The starting design was an 85-residue helical minibinder set against RnfH from Sodalis glossinidius. Every structure and binding effect described here came from computation, and none was measured.

Target sequence: MPDIRVEVVYALPERQYLRQLVLEEGSTLEQAIHASGLLALRQDIDLSVNKVGIFSRPAKLEDTLSDGDRVEIYRPLLIDPKELRRQRADRTRK

Starting binder sequence: SSAFTKSLADQVRLSESDMELFLSEFKKYYKKVKDDLSDFEALEIFAVKFLTEGLPNPLSDDEIDAKVNTLLFNRIDIIEYVESQ

Predicted complex (target, then binder):
């Protein structure tokens, strides 16, 4: 009956959420996010839309967790990397 | 490099040298904008630009999203670090 200790994090401009959990070995990202209670607390989180990861590595909801993992729910960025690249390309001829 | 820089580099999945460059250049940027932007805005804007334009090997949009969000989670510690330098 080994347990794992994981964190679930979600960062907003006004507030950061961190939930520390003890889960069974073999638990998935999705299971950790549900167990964290963040989905009930934050209606802006939608797992069909928000990307997720572990320590800055994009991950899938069905991926299994290891002891010490930090599950990250990613907020859509204010600055779009695609738009930034487009703006730089437009200025190349100046 | 500091223990903070090494820990942050591991979390963000950047080399220590790229993380040192990030922090050094962010410190300069932050000094210029801190009266006009919130800490969250300043860090996000700089991080997106640095990760999009400032690295030798390009990152995918998904990789940039993940790394910026990790930097934002560490926002308070990052600001404390660059202000102490």
């Amino acid at each position: 009956m080994p347990d794992i200790r994981v964190e679930v994090v979600y960062a907003l401009p006004e507030r950061q959420y961190l939930r520390q959990l003890v889960l069974e070995e073999g638990s998935t990202l999705e299971q950790a996010i549900h167990a964290s209670g963040l989905l009930a607390l934050r209606q802006d989180i939608d797992l069909s839309v928000n990307k997720v990861g572990i320590f800055s590595r994009p991950a899938k909801l069905e991926d299994t967790l290891s002891d010490g993992d930090r599950v990250e729910i990613y907020r859509p960025l204010l600055i779009d990397p695609k738009e930034l690249r487009r703006q730089r390309a437009d200025r190349t001829r100046k | 490099s500091s223990a903070f820089t090494k820990s942050l580099a591991d979390q963000v999945r950047l080399s220590e040298s790229d993380m040192e460059l990030f922090l050094s250049e962010f410190k300069k940027y932050y000094k210029k904008v801190k009266d006009d932007l919130s800490d969250f805005e300043a860090l996000e804007i700089f991080a997106v630009k640095f990760l999009t334009e400032g690295l030798p090997n390009p990152l995918s949009d998904d990789e940039i999203d993940a790394k910026v969000n990790t930097l934002l989670f560490n926002r308070i510690d990052i600001i404390e670090y660059v202000e102490s330098q």

The binder sat mainly on its third and fourth helices. Helix 3 followed the target's loop from R75 to I79 and continued along the target helix carrying P81, L84, R85 and R88. Helix 4 lay across target K51, P58, Y74 and L77 and reached the strand residues V9, Q16 and R70. Nearer the binder's N terminus, Q11 and R13 met the region around target S56.

Each step mutated the best design so far, called the reference, and was compared with it. Mutations were carried forward only when they improved on it.

## Step 1: V48L, N69E and L72F

Binder V48 rested against target I79 and P81. Binder N69 touched target Y74 and hydrogen-bonded to the R75 backbone, while the backbone of binder L72 bonded to target Q16. Changing all three was computed to be unfavorable. No reliable bound arrangement emerged, and the loss could not be assigned to any one mutation.

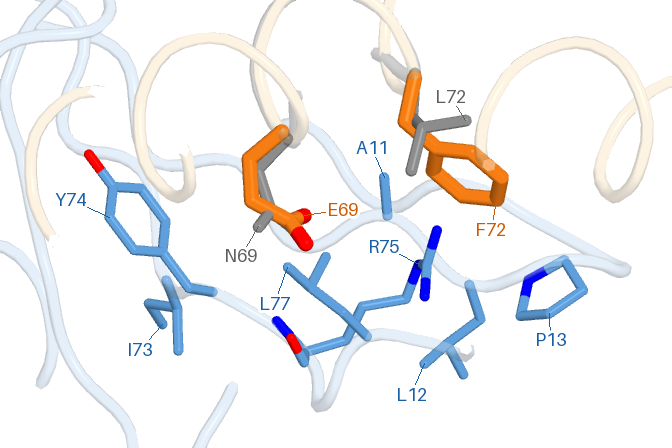
Binder L72F and N69E near target L12, P13, Y74 and R75, with old side chains gray, new ones orange and target residues blue. Throughout, dashed lines are the polar contacts of just the one model drawn; the text follows the consensus of the predictions, so the two can differ.

## Step 2: V48E

A glutamate replaced the helix 3 valine that lay against target I79 and P81. Computed binding went down. The variant could not be placed with confidence, so no contacts explained why this version of the binder took the acid poorly.

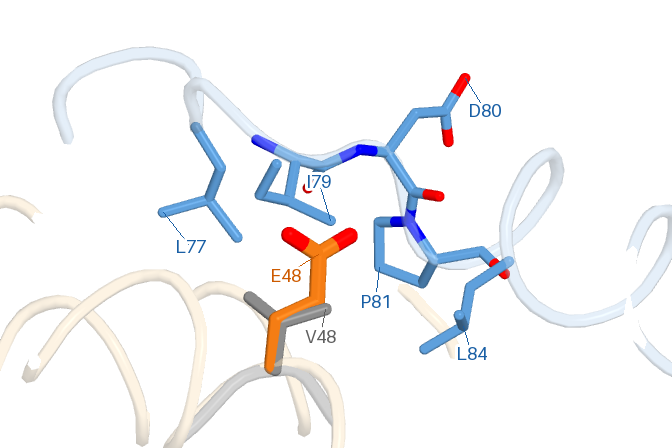
Binder V48E, laid onto the earlier design's pose, beside target L77, I79, D80, P81 and L84.

## Step 3: E53M, N69S and F73V

Binder E53 formed a salt bridge with target R88, binder N69 met target Y74 and R75, and binder F73 lay on target V9 and R70. Computed binding stayed about level, and the starting design remained the reference. M53 still touched target R88, V73 kept target V9, and S69 stayed on target Y74 while trading its hydrogen bond for one to target E72. Small gains and losses may have cancelled.

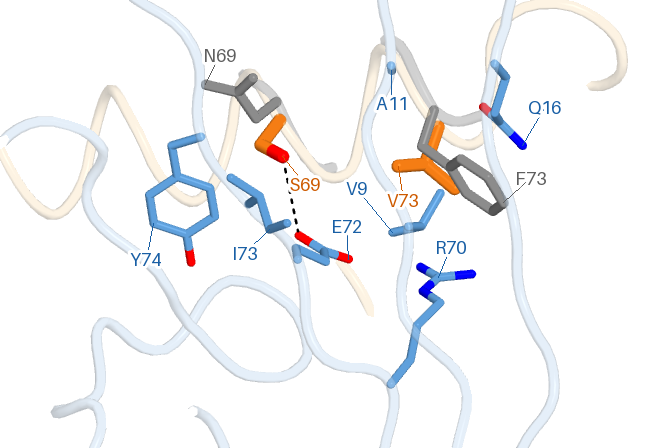
Binder F73V and N69S with target V9, R70, E72 and Y74.

## Step 4: E53N, D65Q and E83N

Three binder acids became neutral amides. E53 had paired with target R88, D65 had touched target L77, and E83 had no lasting partner. The set was predicted to stabilize the complex and became the reference.

N53 hydrogen-bonded to target R88, while Q65 added contact with target Y74 and a hydrogen bond to the R75 backbone. Glutamine reaches farther than aspartate and can donate hydrogen bonds, which may have suited this loop, though no mutation was tested alone.

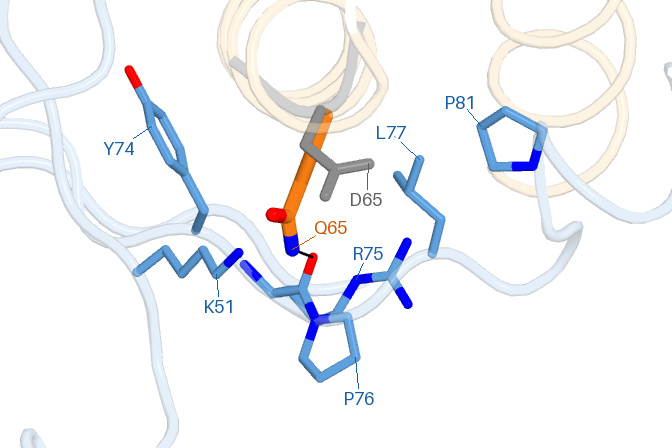
Binder D65Q with target K51, Y74, R75 and L77.

## Step 5: E44W

Tryptophan replaced E44 on helix 3, which had a salt bridge to target R75, touched L77 and L78, and bonded to the L78 backbone. Computed binding fell sharply. The model found no dependable placement, plausibly because the bulky, neutral ring could not replace the carboxylate's polar interactions.

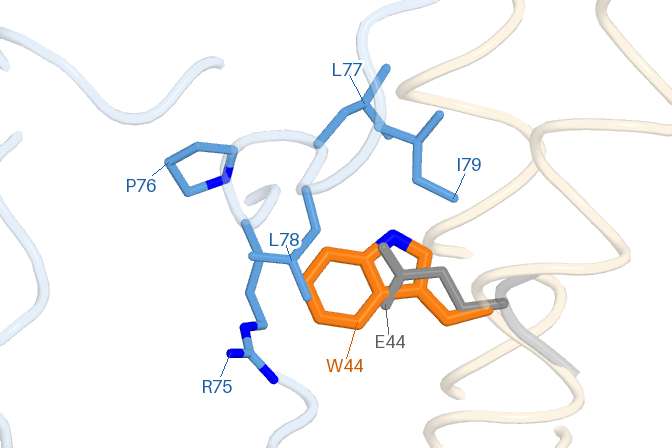
Binder E44W beside the target loop from R75 to I79.

## Step 6: E44N, D62P and I76K

Binder E44 and D62 formed salt bridges with target R75 and K51, respectively, whereas binder I76 only grazed target Q16. The combination was computed to be strongly unfavorable, and its bound geometry was uncertain. Losing the charge pairs could have contributed, as could placing proline, which lacks a backbone NH, in helix 4.

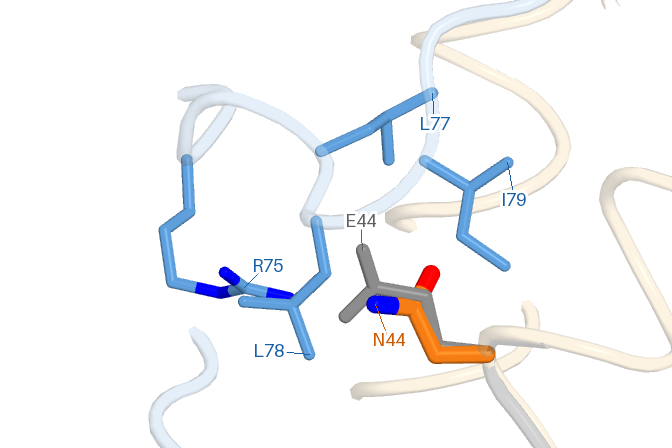
Binder E44N, overlaid on the earlier design's pose, with target R75, L77, L78 and I79.

## Step 7: Q65W

Binder Q65, which lay against target Y74 and L77 and bonded to the R75 backbone, became tryptophan. This was predicted to destabilize the complex. W65 kept a bond to that backbone and touched target K51, R75, P76 and L77, but lost Y74. The rigid ring probably fitted less well than a flexible amide, despite its wider reach.

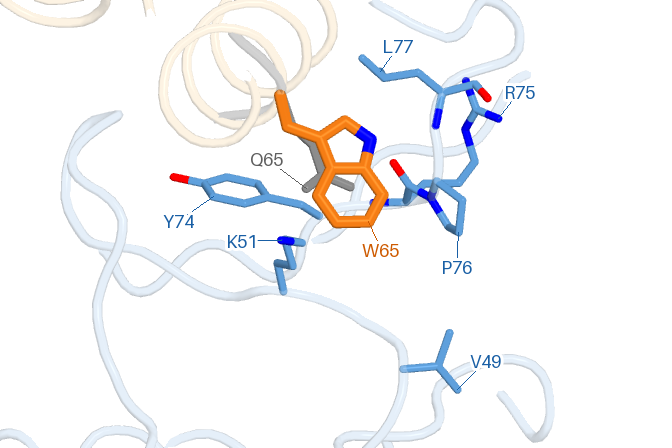
Binder Q65W among target K51, Y74, R75, P76 and L77.

## Step 8: N74H

Histidine replaced binder N74, a helix 4 residue that only brushed target Q16 and R70. Computed binding was essentially unchanged, and the mutation was not kept. H74 made only glancing contact with target R70, suggesting that this position contributed little.

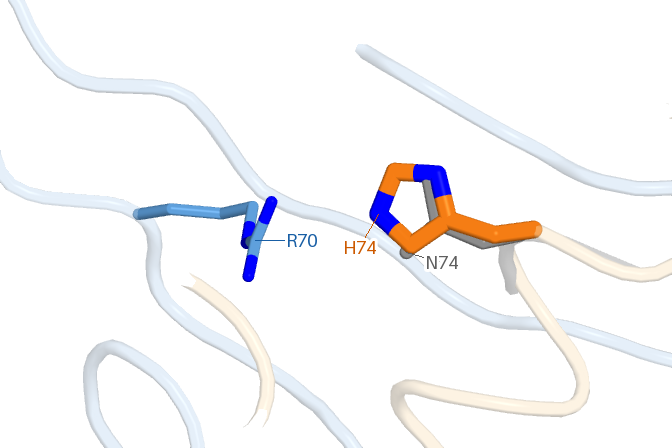
Binder N74H near target R70.

## Step 9: N69R

Binder N69, against target Y74 and bonded to the R75 backbone, became arginine. The mutation was predicted to destabilize the complex severely. No trustworthy pose resulted, but a long cation may have been hard to accommodate so close to the target backbone and its positive R75.

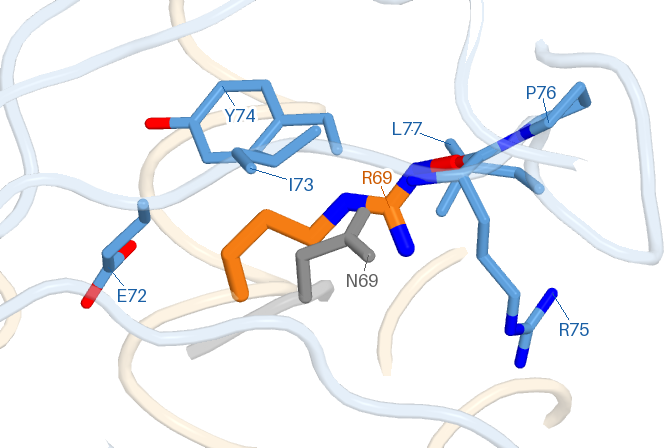
Binder N69R with target E72, Y74, R75 and L77.

## Step 10: Q11R, K49F and D62N

Binder Q11 hydrogen-bonded to target R70 and, through its backbone, to S56. Binder K49 leaned on target L84, and binder D62 paired with target K51. Computed binding dropped steeply, leaving no well-defined complex. Repulsion from target R70 and loss of the salt bridge were both possible causes, neither separable from the effect of K49F.

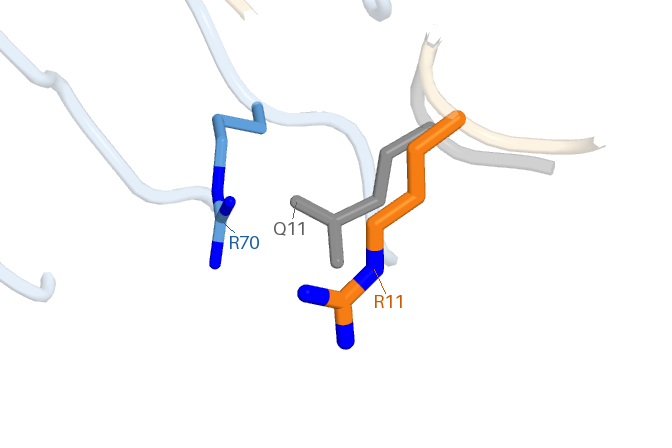
Binder Q11R beside target R70.

## Step 11: V48E

Glutamate again replaced binder V48, which touched target I79 in the current reference. The mutation was computed to be strongly favorable and was carried forward. E48 lay against target L77, I79 and L84 and hydrogen-bonded to the backbone of L78 and I79, while binder E44 gave up its own bond to target L78.

Exposed backbone NH groups are good partners for a carboxylate, which likely explained the gain. Yet the same mutation had lowered computed binding in step 2, before E53N, D65Q and E83N were present. Removing those acids may have made a new charge acceptable, or altered how the loop was held.

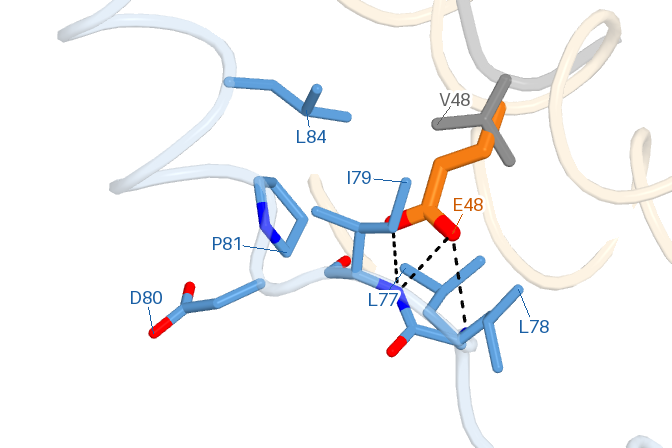
Binder V48E with target L77, L78, I79 and L84.

## Step 12: M19I

Binder M19, on helix 2 and without persistent target contact, became isoleucine. Computed binding went up, making this variant the reference. I19 had no steady partner on the target either, so the contacts did not explain the gain. An effect on the binder's own packing was one possibility.

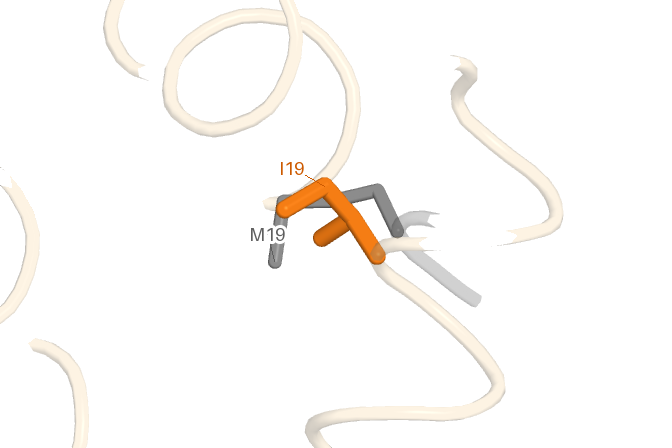
Binder M19I, with no target residue close enough to be drawn.

## Step 13: L72F

Binder L72, whose backbone bonded to target Q16, became phenylalanine, this time alone. The change was computed to be about neutral and was not retained. F72 reached target A11, L12, P13 and R75, but binder F40 lost contact with target L12 and R75. One ring seemed largely to take over surface that another had covered.

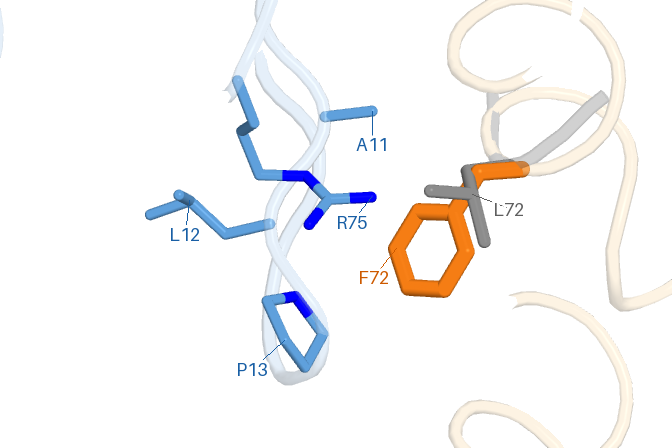
Binder L72F with target A11, L12, P13 and R75.

## Step 14: Q65Y

Tyrosine replaced binder Q65, which now touched target K51, Y74 and L77 and bonded to the R75 backbone. A large fall in computed binding followed. Y65 met target K51, P76 and L77 but had neither the hydrogen bond nor the Y74 contact. As with tryptophan, an aromatic ring appeared unable to reproduce glutamine's fit.

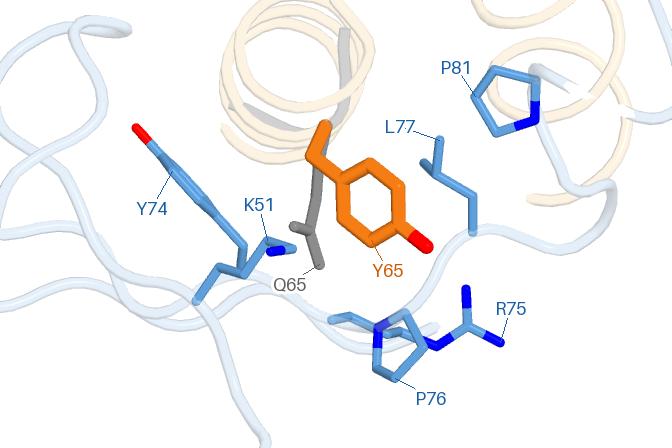
Binder Q65Y among target K51, Y74, R75, P76 and L77.

## Step 15: D62L, Q65V and N69V

Three polar residues of helix 4 became hydrophobic. D62 had paired with target K51, while Q65 and N69 had bonded to the target R75 backbone. Together the mutations were predicted to destabilize the complex greatly, and no reliable pose was found. A likely reason was that leucine and valine side chains offer nothing to charged groups or backbone hydrogen-bond partners.

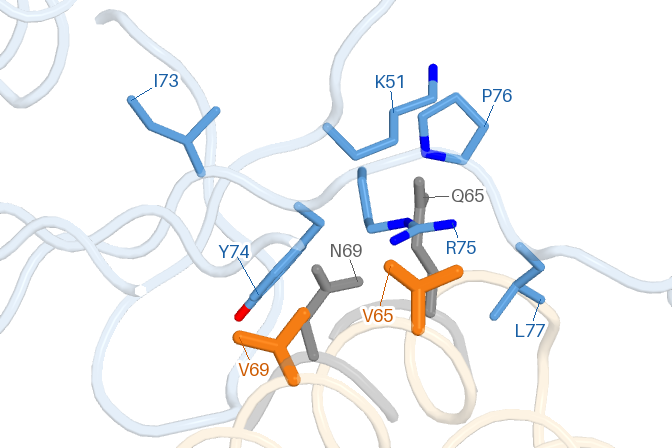
Binder Q65V and N69V with target K51, Y74, R75 and L77.

## Step 16: E48L

Binder E48, bonded to the backbone of target L78 and I79, became leucine. The substitution was computed to be unfavorable. L48 still nestled against target L77, L78 and I79 but made no hydrogen bonds to them, suggesting that glutamate had done more than fill space.

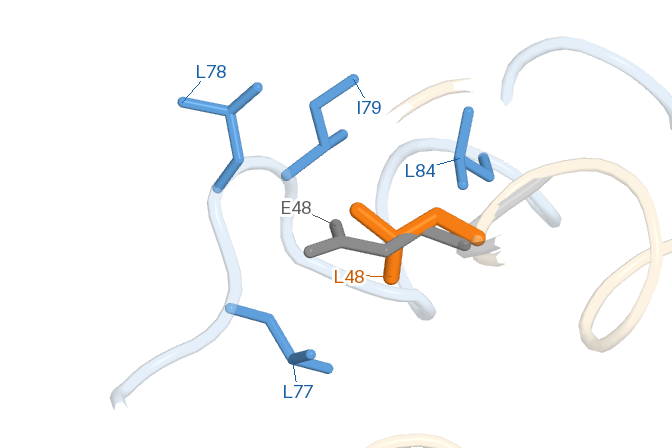
Binder E48L beside target L77, L78, I79 and L84.

## Step 17: E48V, I64R and N69D

Binder E48 held the backbone of target L78 and I79, binder I64 touched target L77 and P81, and binder N69 met target Y74 and R75. With all three changed, computed binding went far down and the binder shifted on the target.

V48 had no lasting contact, and R64 sat near the like charge of target R88. D69 kept the backbone bond and gained a salt bridge with target R75. Any benefit from that pair was presumably outweighed, although the individual effects were not isolated.

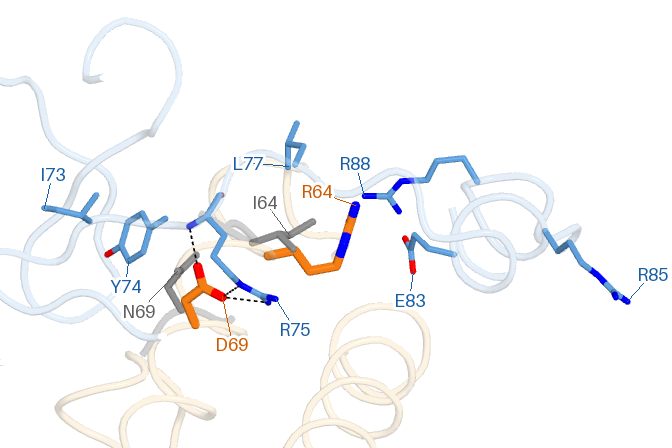
Binder N69D and I64R with target Y74, R75, L77 and R88.

## Step 18: E44R

This mutation reversed the charge of binder E44, which paired with target R75 and touched L78. It was computed to be highly unfavorable. R44 kept contact with target L78 and bonded to the P76 backbone, but placed a positive charge beside target R75. Together with E44W, this pointed to the salt bridge as the position's main contribution.

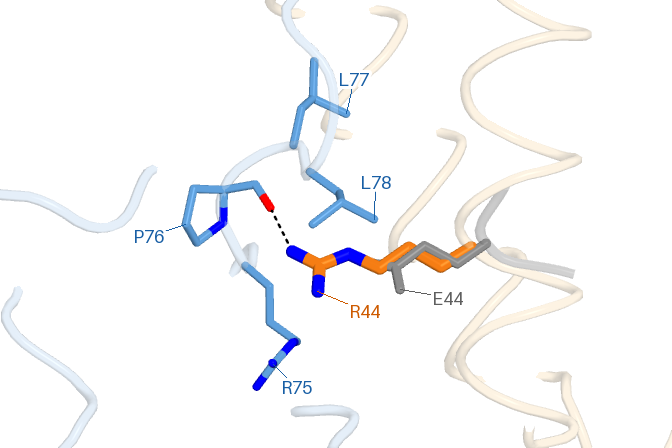
Binder E44R with target R75, P76, L77 and L78.

## The final design and the target's preferences

The best design was the reference from step 12, carrying M19I, V48E, E53N, D65Q and E83N. Its computed binding was far above that of the start, and its interface was predicted with confidence.

Final binder sequence: SSAFTKSLADQVRLSESDIELFLSEFKKYYKKVKDDLSDFEALEIFAEKFLTNGLPNPLSDDEIQAKVNTLLFNRIDIIEYVNSQ

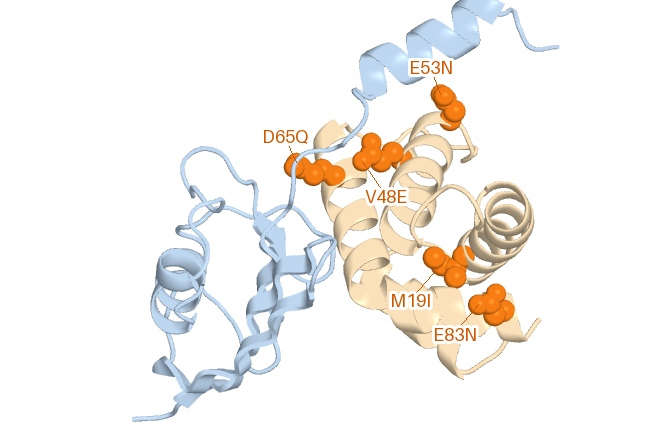
The whole final complex, with the target pale blue, the binder pale orange and side chains that differ from the start as orange spheres.

The predictions favored a binder that met the target's Y74 to I79 loop with well-placed polar groups. On helix 3, that meant glutamate at 44 for target R75 and glutamate at 48 for the backbone of target L78 and I79, the latter helping only once the step 4 amides were present. On helix 4, it meant glutamine at 65 and a compact polar residue such as asparagine at 69, both facing the target R75 backbone. Around these, the best design kept hydrophobic contacts through binder F40, I64, V68 and F73, and paired binder D61 and D62 with target R85 and K51, though none of those positions was tested alone. Isoleucine was preferred at binder position 19, away from the interface.

The predictions disfavored aromatic rings at binder positions 44 and 65, arginine at 44 or 69 near target R75, and hydrophobic replacements for the side chains that hydrogen-bonded to the target's loop.